The target is the calponin-homology (CH) domain of the zebrafish [F-actin]-monooxygenase mical2b. The binder, a nanobody, sits against a helix near the domain's C-terminal end, the loop region before it and a few N-terminal residues.

Target sequence: EVRPGRLLLWCQNQTQDYRGVNVTDLNTSWRSGLALCALIHRQRPELIDFDSLNEADCAKNNQLAFDVAEREFGIQPVTTGKEMDAERGPDKLIMVLYLSKFYE

Starting nanobody: EVQLVESGGGLVQPGGSLRLSCAASGFTFSESNLIGWVRRAPGKGEELVARILLYYSYTYYADSVKGRFTISADISKNTAYLQMNSLRVEDTAVYYCARENLTARKPLTYDIWGQGTLVTVSS

Co-folded model of the target and the binder:
């Protein structure tokens, strides 16, 4: 069972010390895509060239993370990089669903 | 055939309460399902009222209903609920239950809609 506080705490721990990443919630903090890329990089550093990423490239960074996670971890995306960069920002419920797949 | 069927609507006085039900058939609620309640008032567009991610019971509420409405689900009964308290005249609408379509890869996109249940708040 994945409880809300444990998922957030796990994400914070996994992304600690990554440049430009400060996970404080399960929605807004994930807009830039750096946090998702950091999660992937933490598990398998060879999959993401983290140092080459630009924080401003929100849609591109998130789409890269979704594509890599699908290909390498078998995690099906439930949104797109374009939607993550939309004016309303990342959807919290969608993010909880998606991030729980990484935790498992 | 997959269906969502709403019930529990009716006429209620301001300040009153109603509980809407949304029963699923043709599919079983799972941890990955997001179920939402959307309302349409006469002369107005659709308004997302509430959403629930079933397994974790994570919820979303529109600002207009926070503190008054509660979304929940009973997975064993394959049913979601909307408890509506402190009802106001402006809550008058047809309330639709819907399942979010995750394969569309766009939040708030729905693939299964109920037929709706009318809630009228009037003295």
């Amino acid at each position: 069972e994945v409880r809300p506080g444990r998922l957030l705490l796990w994400c914070q721990n996994q992304t600690q010390d990554y440049r430009g990443v400060n996970v404080t919630d399960l929605n807004t903090s994930w807009r830039s895509g750096l946090a998702l890329c950091a999660l992937i990089h933490r598990q398998r550093p060879e999959l993401i060239d983290f140092d080459s990423l630009n924080e401003a490239d929100c849609a591109k960074n998130n789409q890269l993370a979704f594509d890599v996670a699908e290909r390498e971890f078998g995690i099906q995306p439930v949104t797109t990089g374009k939607e993550m960069d939309a004016e309303r920002g990342p959807d919290k419920l969608i993010m909880v669903l998606y991030l729980s797949k990484f935790y498992e | 055939e997959v269906q969502l069927v709403e019930s529990g609507g009716g006429l209620v006085q301001p300040g009153g309460s109603l509980r809407l039900s949304c029963a699923a058939s043709g599919f079983t609620f799972s941890e990955s399902n997001l179920i939402g309640w959307v309302r349409r008032a006469p002369g107005k567009g659709e308004e997302l009222v509430a959403r629930i991610l079933l397994y974790y019971s994570y919820t979303y509420y529109a600002d207009s209903v926070k503190g008054r409405f509660t979304i929940s689900a009973d997975i064993s009964k394959n049913t979601a609920y909307l408890q509506m308290n402190s009802l106001r005249v402006e809550d008058t609408a047809v309330y639709y239950c819907a399942r979010e379509n995750l394969t569309a890869r766009k939040p708030l996109t729905y693939d299964i809609w109920g037929q709706g249940t009318l809630v009228t708040v009037s003295s």

Residues are numbered sequentially along each chain, with no antibody numbering scheme. All structures and outcomes here are computed predictions, and none has been confirmed by experiment.

## Variant 1: position 105

Q: Binder Arg105, in CDR3, lies against the target's Pro77, Val78 and Thr79. What does asparagine in place of Arg105 do?

A: It is expected to reduce affinity, so the starting nanobody remains the working design. No reliable binding pose emerges. Asparagine may be too short and polar to pack as arginine's hydrocarbon stem does.

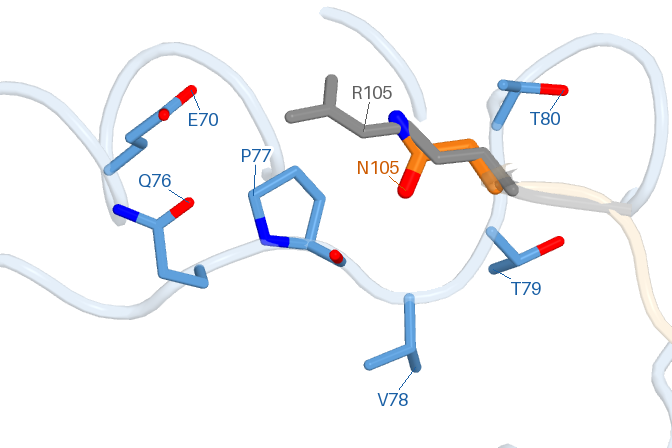
Asparagine (orange) in place of binder Arg105 (gray), with target residues in blue, including Pro77 to Thr80. These views use one predicted model apiece and draw its polar contacts as dashes; the description keeps to bonds found in a majority of the models.

## Variant 2: position 34

Q: Binder Leu34, in CDR1, touches target Leu93. How does alanine in place of Leu34 fare?

A: It ranks far lower than the working design, and its placement is uncertain. A lone methyl group probably leaves a gap beside the target's leucine.

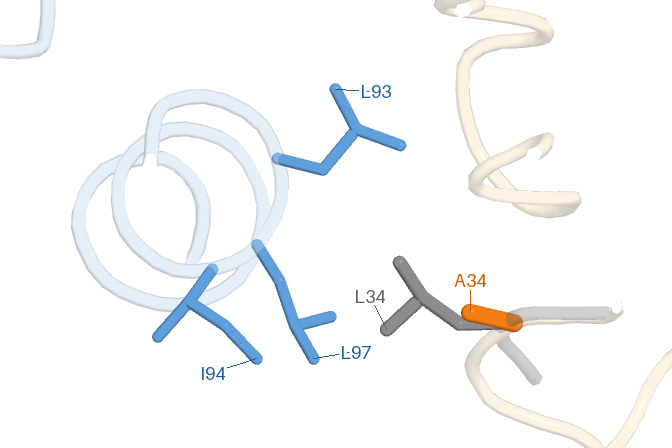
Alanine in place of Leu34, overlaid on the earlier pose near target Leu93, Ile94 and Leu97.

## Variant 3: position 105

Q: What about proline in place of Arg105, the binder residue lying along target Pro77 to Thr79?

A: This is expected to be a much weaker binder. Its contacts cannot be assigned, but proline's shorter reach and restricted backbone could both disturb CDR3's fit.

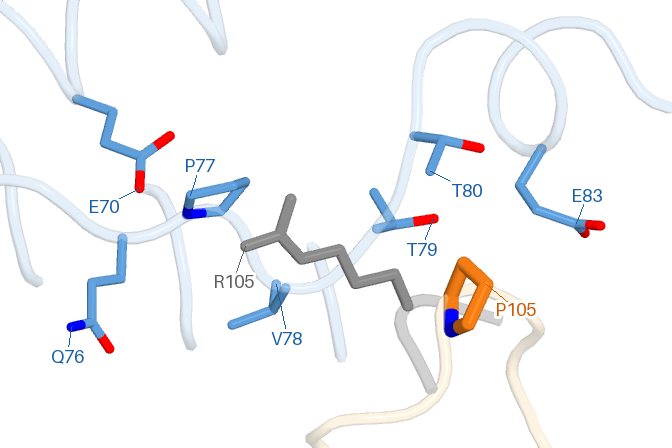
Proline in place of Arg105, with target Pro77 to Thr80 and Glu83.

## Variant 4: positions 32 and 105

Q: Binder Ser32 grazes target Leu97, while Arg105 meets target Pro77 to Thr79. What follows from aspartate in place of Ser32 and leucine in place of Arg105?

A: The variant ranks higher and becomes the working design. Asp32 rests on target Leu97 and forms a salt bridge with Lys101. Leu105 keeps the loop contacts and adds target Thr80, though binder Tyr56 loses target Val96. Charge pairing, nonpolar packing or both could account for the gain.

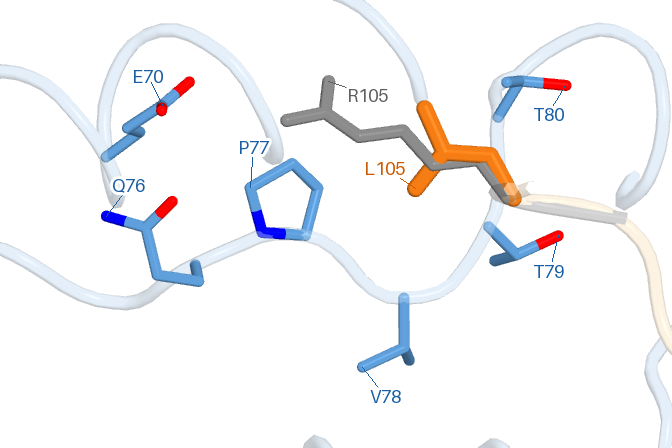
Leucine in place of Arg105, with target Pro77 to Thr80.

## Variant 5: position 58

Q: Binder Tyr58, in CDR2, contacts target Pro4, Lys92, Leu93 and Val96. How does tryptophan in place of Tyr58 compare?

A: It is predicted to be harmless, ranking about level, and the working design keeps tyrosine. Tryptophan retains target Pro4 and Val96 and trades Lys92 and Leu93 for Leu26, so gains and losses may cancel.

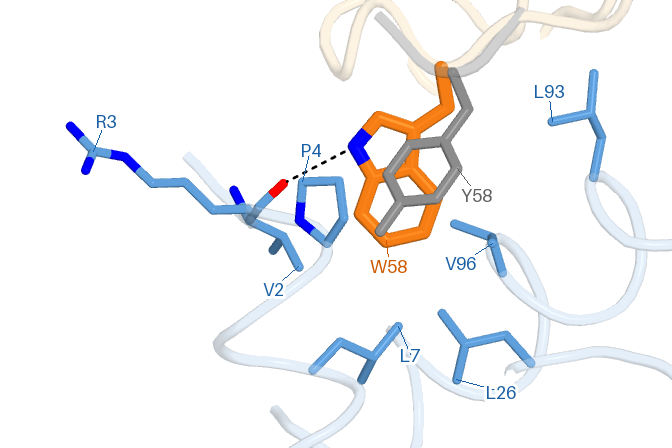
Tryptophan in place of Tyr58, with target Pro4, Leu26, Leu93 and Val96.

## Variant 6: positions 53 and 105

Q: Binder Leu53 covers target Leu93, Val96 and Leu97, and Leu105 lines target Pro77 to Thr80. What happens with isoleucine in place of each?

A: The variant scores far below the working design and cannot be placed reliably. Isoleucine is equally hydrophobic but branches nearer the backbone, which may spoil the fit at either site or both.

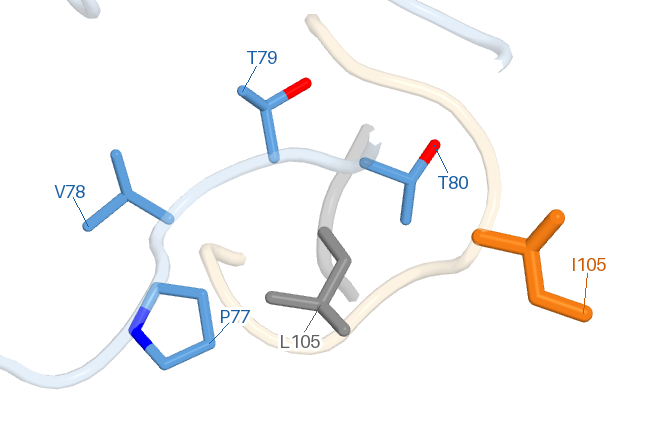
Isoleucine in place of Leu105, overlaid on the earlier pose beside target Pro77 to Thr80.

## Variant 7: positions 58 and 59

Q: Binder Tyr58 meets target Pro4, Lys92, Leu93 and Val96, while Thr59 only brushes Leu93. What do histidine in place of Tyr58 and lysine in place of Thr59 do?

A: Together they are predicted to be very harmful, leaving the pose in doubt. Histidine's smaller, more polar ring may cover this patch poorly, although the lysine could also be responsible.

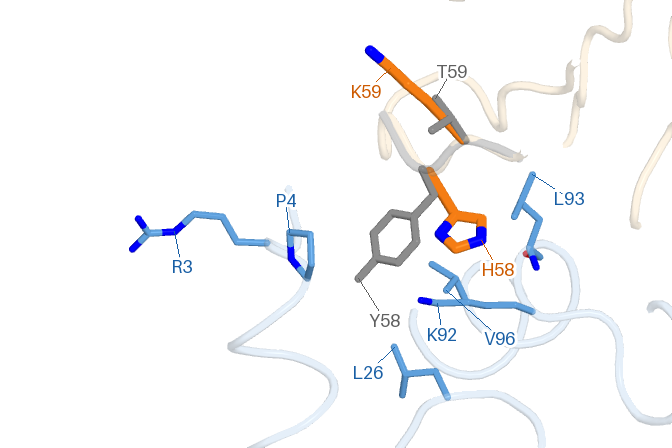
Histidine and lysine in place of Tyr58 and Thr59, overlaid on the earlier pose near target Pro4, Lys92, Leu93 and Val96.

## Variant 8: position 55

Q: Binder Tyr55, in CDR2, has no consistent contact with the target. What is the effect of leucine in place of Tyr55?

A: The replacement is expected to enhance affinity and joins the working design. Leu55 just skims target Ser100, too little contact to explain the improvement.

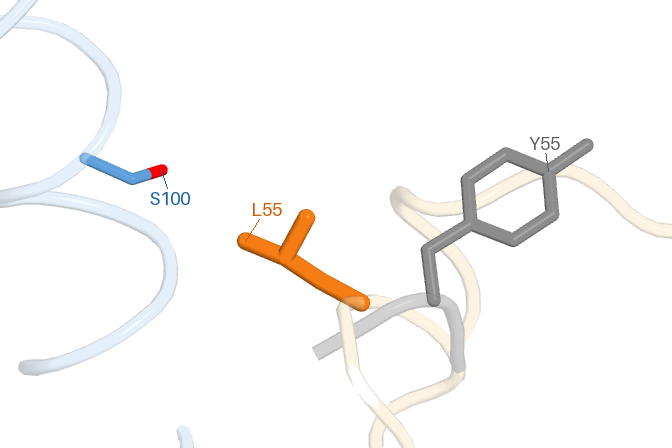
Leucine in place of Tyr55, with target Ser100.

## Variant 9: positions 53 and 56

Q: Binder Leu53 rests on target Leu93, Val96 and Leu97, and Tyr56 on target Val2. How do valine in place of Leu53 and phenylalanine in place of Tyr56 fare?

A: The pair ranks far lower, with no dependable model of the complex. Valine's shorter reach or the loss of tyrosine's hydroxyl could be the cause.

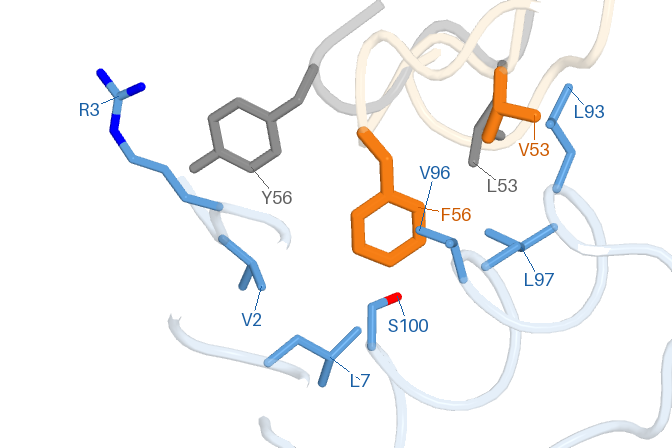
Valine and phenylalanine in place of Leu53 and Tyr56, overlaid on the earlier pose near target Val2, Leu93, Val96 and Leu97.

## Variant 10: positions 51 and 108

Q: Binder Arg51 forms a salt bridge with target Asp91 and touches Leu93, whereas binder Leu108 makes no lasting contact. What comes of tryptophan in place of Arg51 and glutamine in place of Leu108?

A: The variant is expected to be a far weaker binder. Its pose is unresolved. Tryptophan cannot supply the salt bridge, a plausible cause, but the glutamine may contribute too.

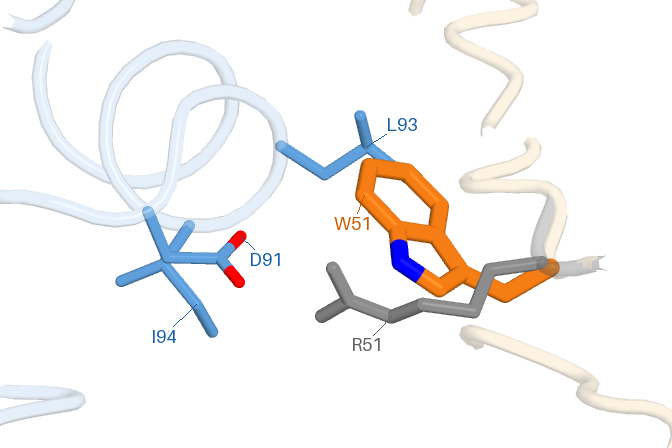
Tryptophan in place of Arg51, overlaid on the earlier pose near target Asp91, Leu93 and Ile94.

## Variant 11: positions 106 and 107

Q: Binder Lys106 touches target Glu83, and Pro107 touches target Glu83, Asp91 and Ile94. What results from glycine in place of Lys106 and arginine in place of Pro107?

A: This variant scores far below the working design, and its contacts are uncertain. Gaining glycine and losing proline may each loosen CDR3, and arginine may not fit the proline's space.

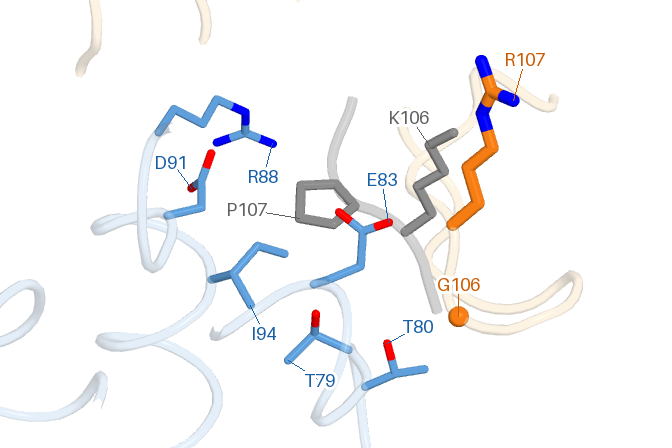
Glycine and arginine in place of Lys106 and Pro107, overlaid on the earlier pose near target Glu83, Asp91 and Ile94.

## Variant 12: position 51

Q: Binder Arg51 pairs with target Asp91 and leans on Leu93. What does asparagine in place of Arg51 do?

A: It is expected to reduce affinity sharply. No trustworthy pose results. Short, neutral asparagine probably gives up both the charge pairing and the packing.

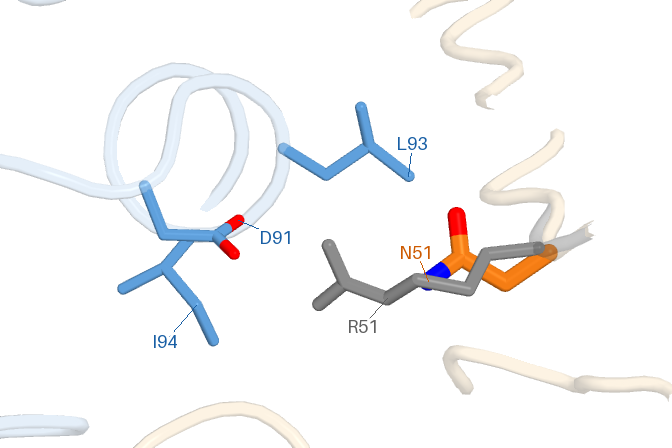
Asparagine in place of Arg51, overlaid on the earlier pose near target Asp91, Leu93 and Ile94.

## Variant 13: position 105

Q: Binder Leu105 runs along target Pro77 to Thr80. How does serine in place of Leu105 compare?

A: It ranks far lower, without a settled position on the target. Small, polar serine likely offers the loop too little packing surface.

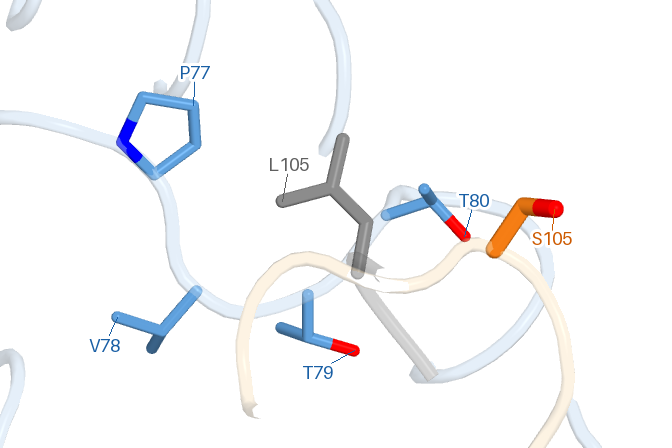
Serine in place of Leu105, overlaid on the earlier pose beside target Pro77 to Thr80.

## Variant 14: position 56

Q: Binder Tyr56 sits against target Val2. What happens with lysine in place of Tyr56?

A: The replacement is predicted to be very harmful. The binding geometry is unclear, but losing the ring and bringing a positive charge near target Arg3 may both be costly.

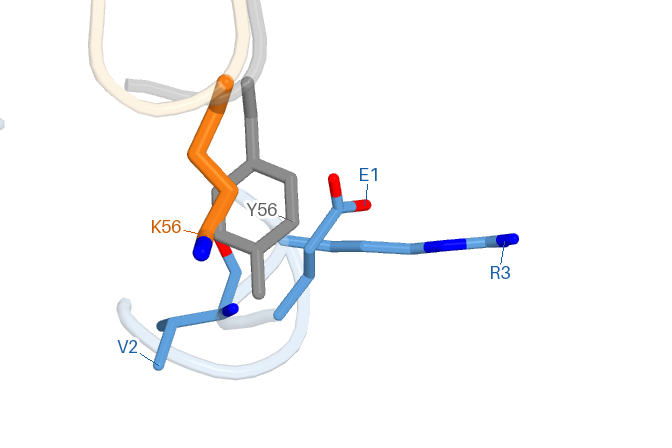
Lysine in place of Tyr56, with target Glu1, Val2 and Arg3.

## Variant 15: positions 55 and 106

Q: Binder Leu55 lightly touches target Ser100, and Lys106 lies against target Glu83. How do glutamine in place of Leu55 and tyrosine in place of Lys106 fare?

A: They score far below the working design and yield no credible pose. Removing a positive charge beside Glu83 may hurt, but neither replacement is tested alone.

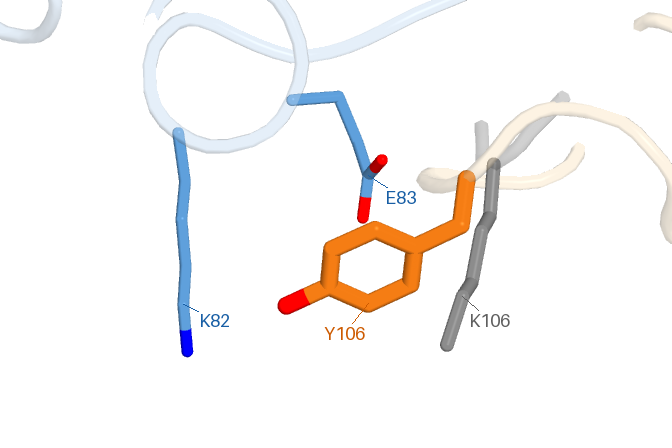
Tyrosine in place of Lys106, overlaid on the earlier pose near target Lys82 and Glu83.

## Variant 16: position 105

Q: Binder Leu105 contacts target Pro77 to Thr80. What follows from glycine in place of Leu105?

A: This is expected to be a much weaker binder. Gly105 only grazes target Val78, Thr79, Thr80 and Glu83. Binder Pro107 loses target Ile94, while binder Tyr56 gains target Pro4. Without a side chain here, CDR3 seems to sit less snugly.

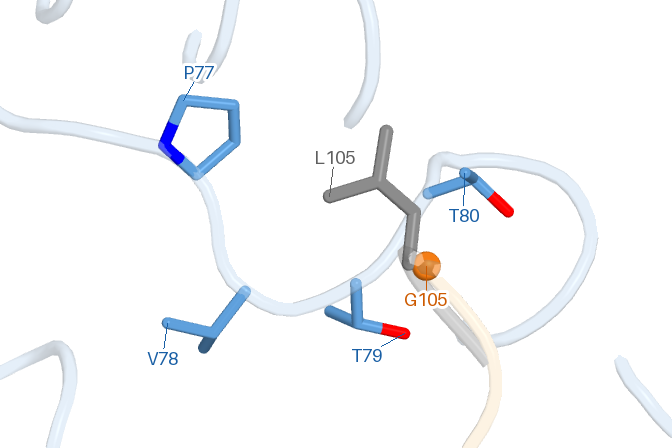
Glycine in place of Leu105, with target Pro77 to Thr80.

## Variant 17: positions 31 and 34

Q: Binder Glu31 has no regular target contact, and Leu34 touches target Leu93. What do arginine in place of Glu31 and isoleucine in place of Leu34 do?

A: The variant scores above the working design, and both replacements are kept. Ile34 still meets Leu93, Arg31 has no regular contact either, and binder Tyr56 gains target Arg3 and Pro4. A subtle shift in seating may help, but the contacts do not show which replacement matters.

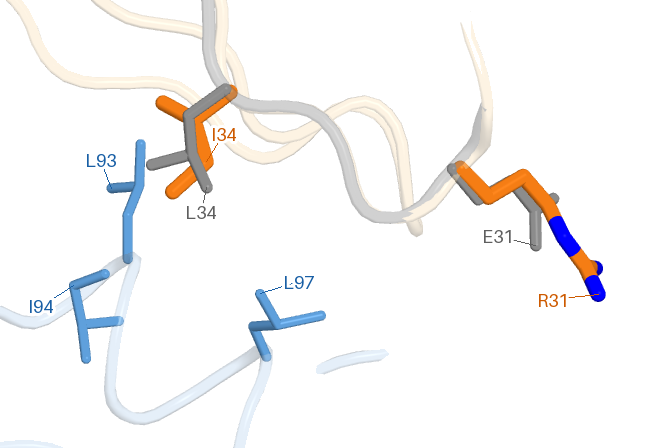
Arginine and isoleucine in place of Glu31 and Leu34, with target Leu93, Ile94 and Leu97.

## What the predictions favor

Variant 17 is the best overall and ranks far higher than the start. It carries forward Arg31, Asp32, Ile34, Leu55 and Leu105.

Final nanobody: EVQLVESGGGLVQPGGSLRLSCAASGFTFSRDNIIGWVRRAPGKGEELVARILLLYSYTYYADSVKGRFTISADISKNTAYLQMNSLRVEDTAVYYCARENLTALKPLTYDIWGQGTLVTVSS

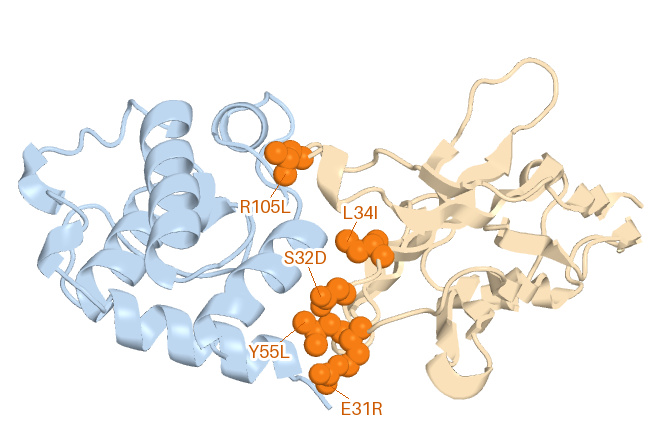
The final complex, with the target pale blue, the binder pale orange and side chains that differ from the start as orange spheres.

The predictions favor hydrophobic cover for the target helix at Leu93, Val96 and Leu97. The binder supplies it with leucine or isoleucine at 34, leucine at 53 and 102 (the latter never varied), and a large aromatic ring at 58. Binder Tyr56 extends the interface to the target's N-terminal residues.

Salt bridges flank this patch, from binder Arg51 to target Asp91 and from binder Asp32 to target Lys101, though Asp32's own contribution is not isolated. In CDR3, the favored arrangement has a side chain with nonpolar reach, such as leucine, at 105 along target Pro77 to Thr80, and Lys106 and Pro107 beside target Glu83. At the binder's peripheral position 55, leucine is preferred to tyrosine.

The predictions argue against alanine at 34, asparagine at 51, lysine at 56, and glycine, proline or short polar residues at 105. Isoleucine or valine at 53, isoleucine at 105, histidine at 58 and replacements at 106 or 107 also warrant caution, although that evidence comes only from paired changes.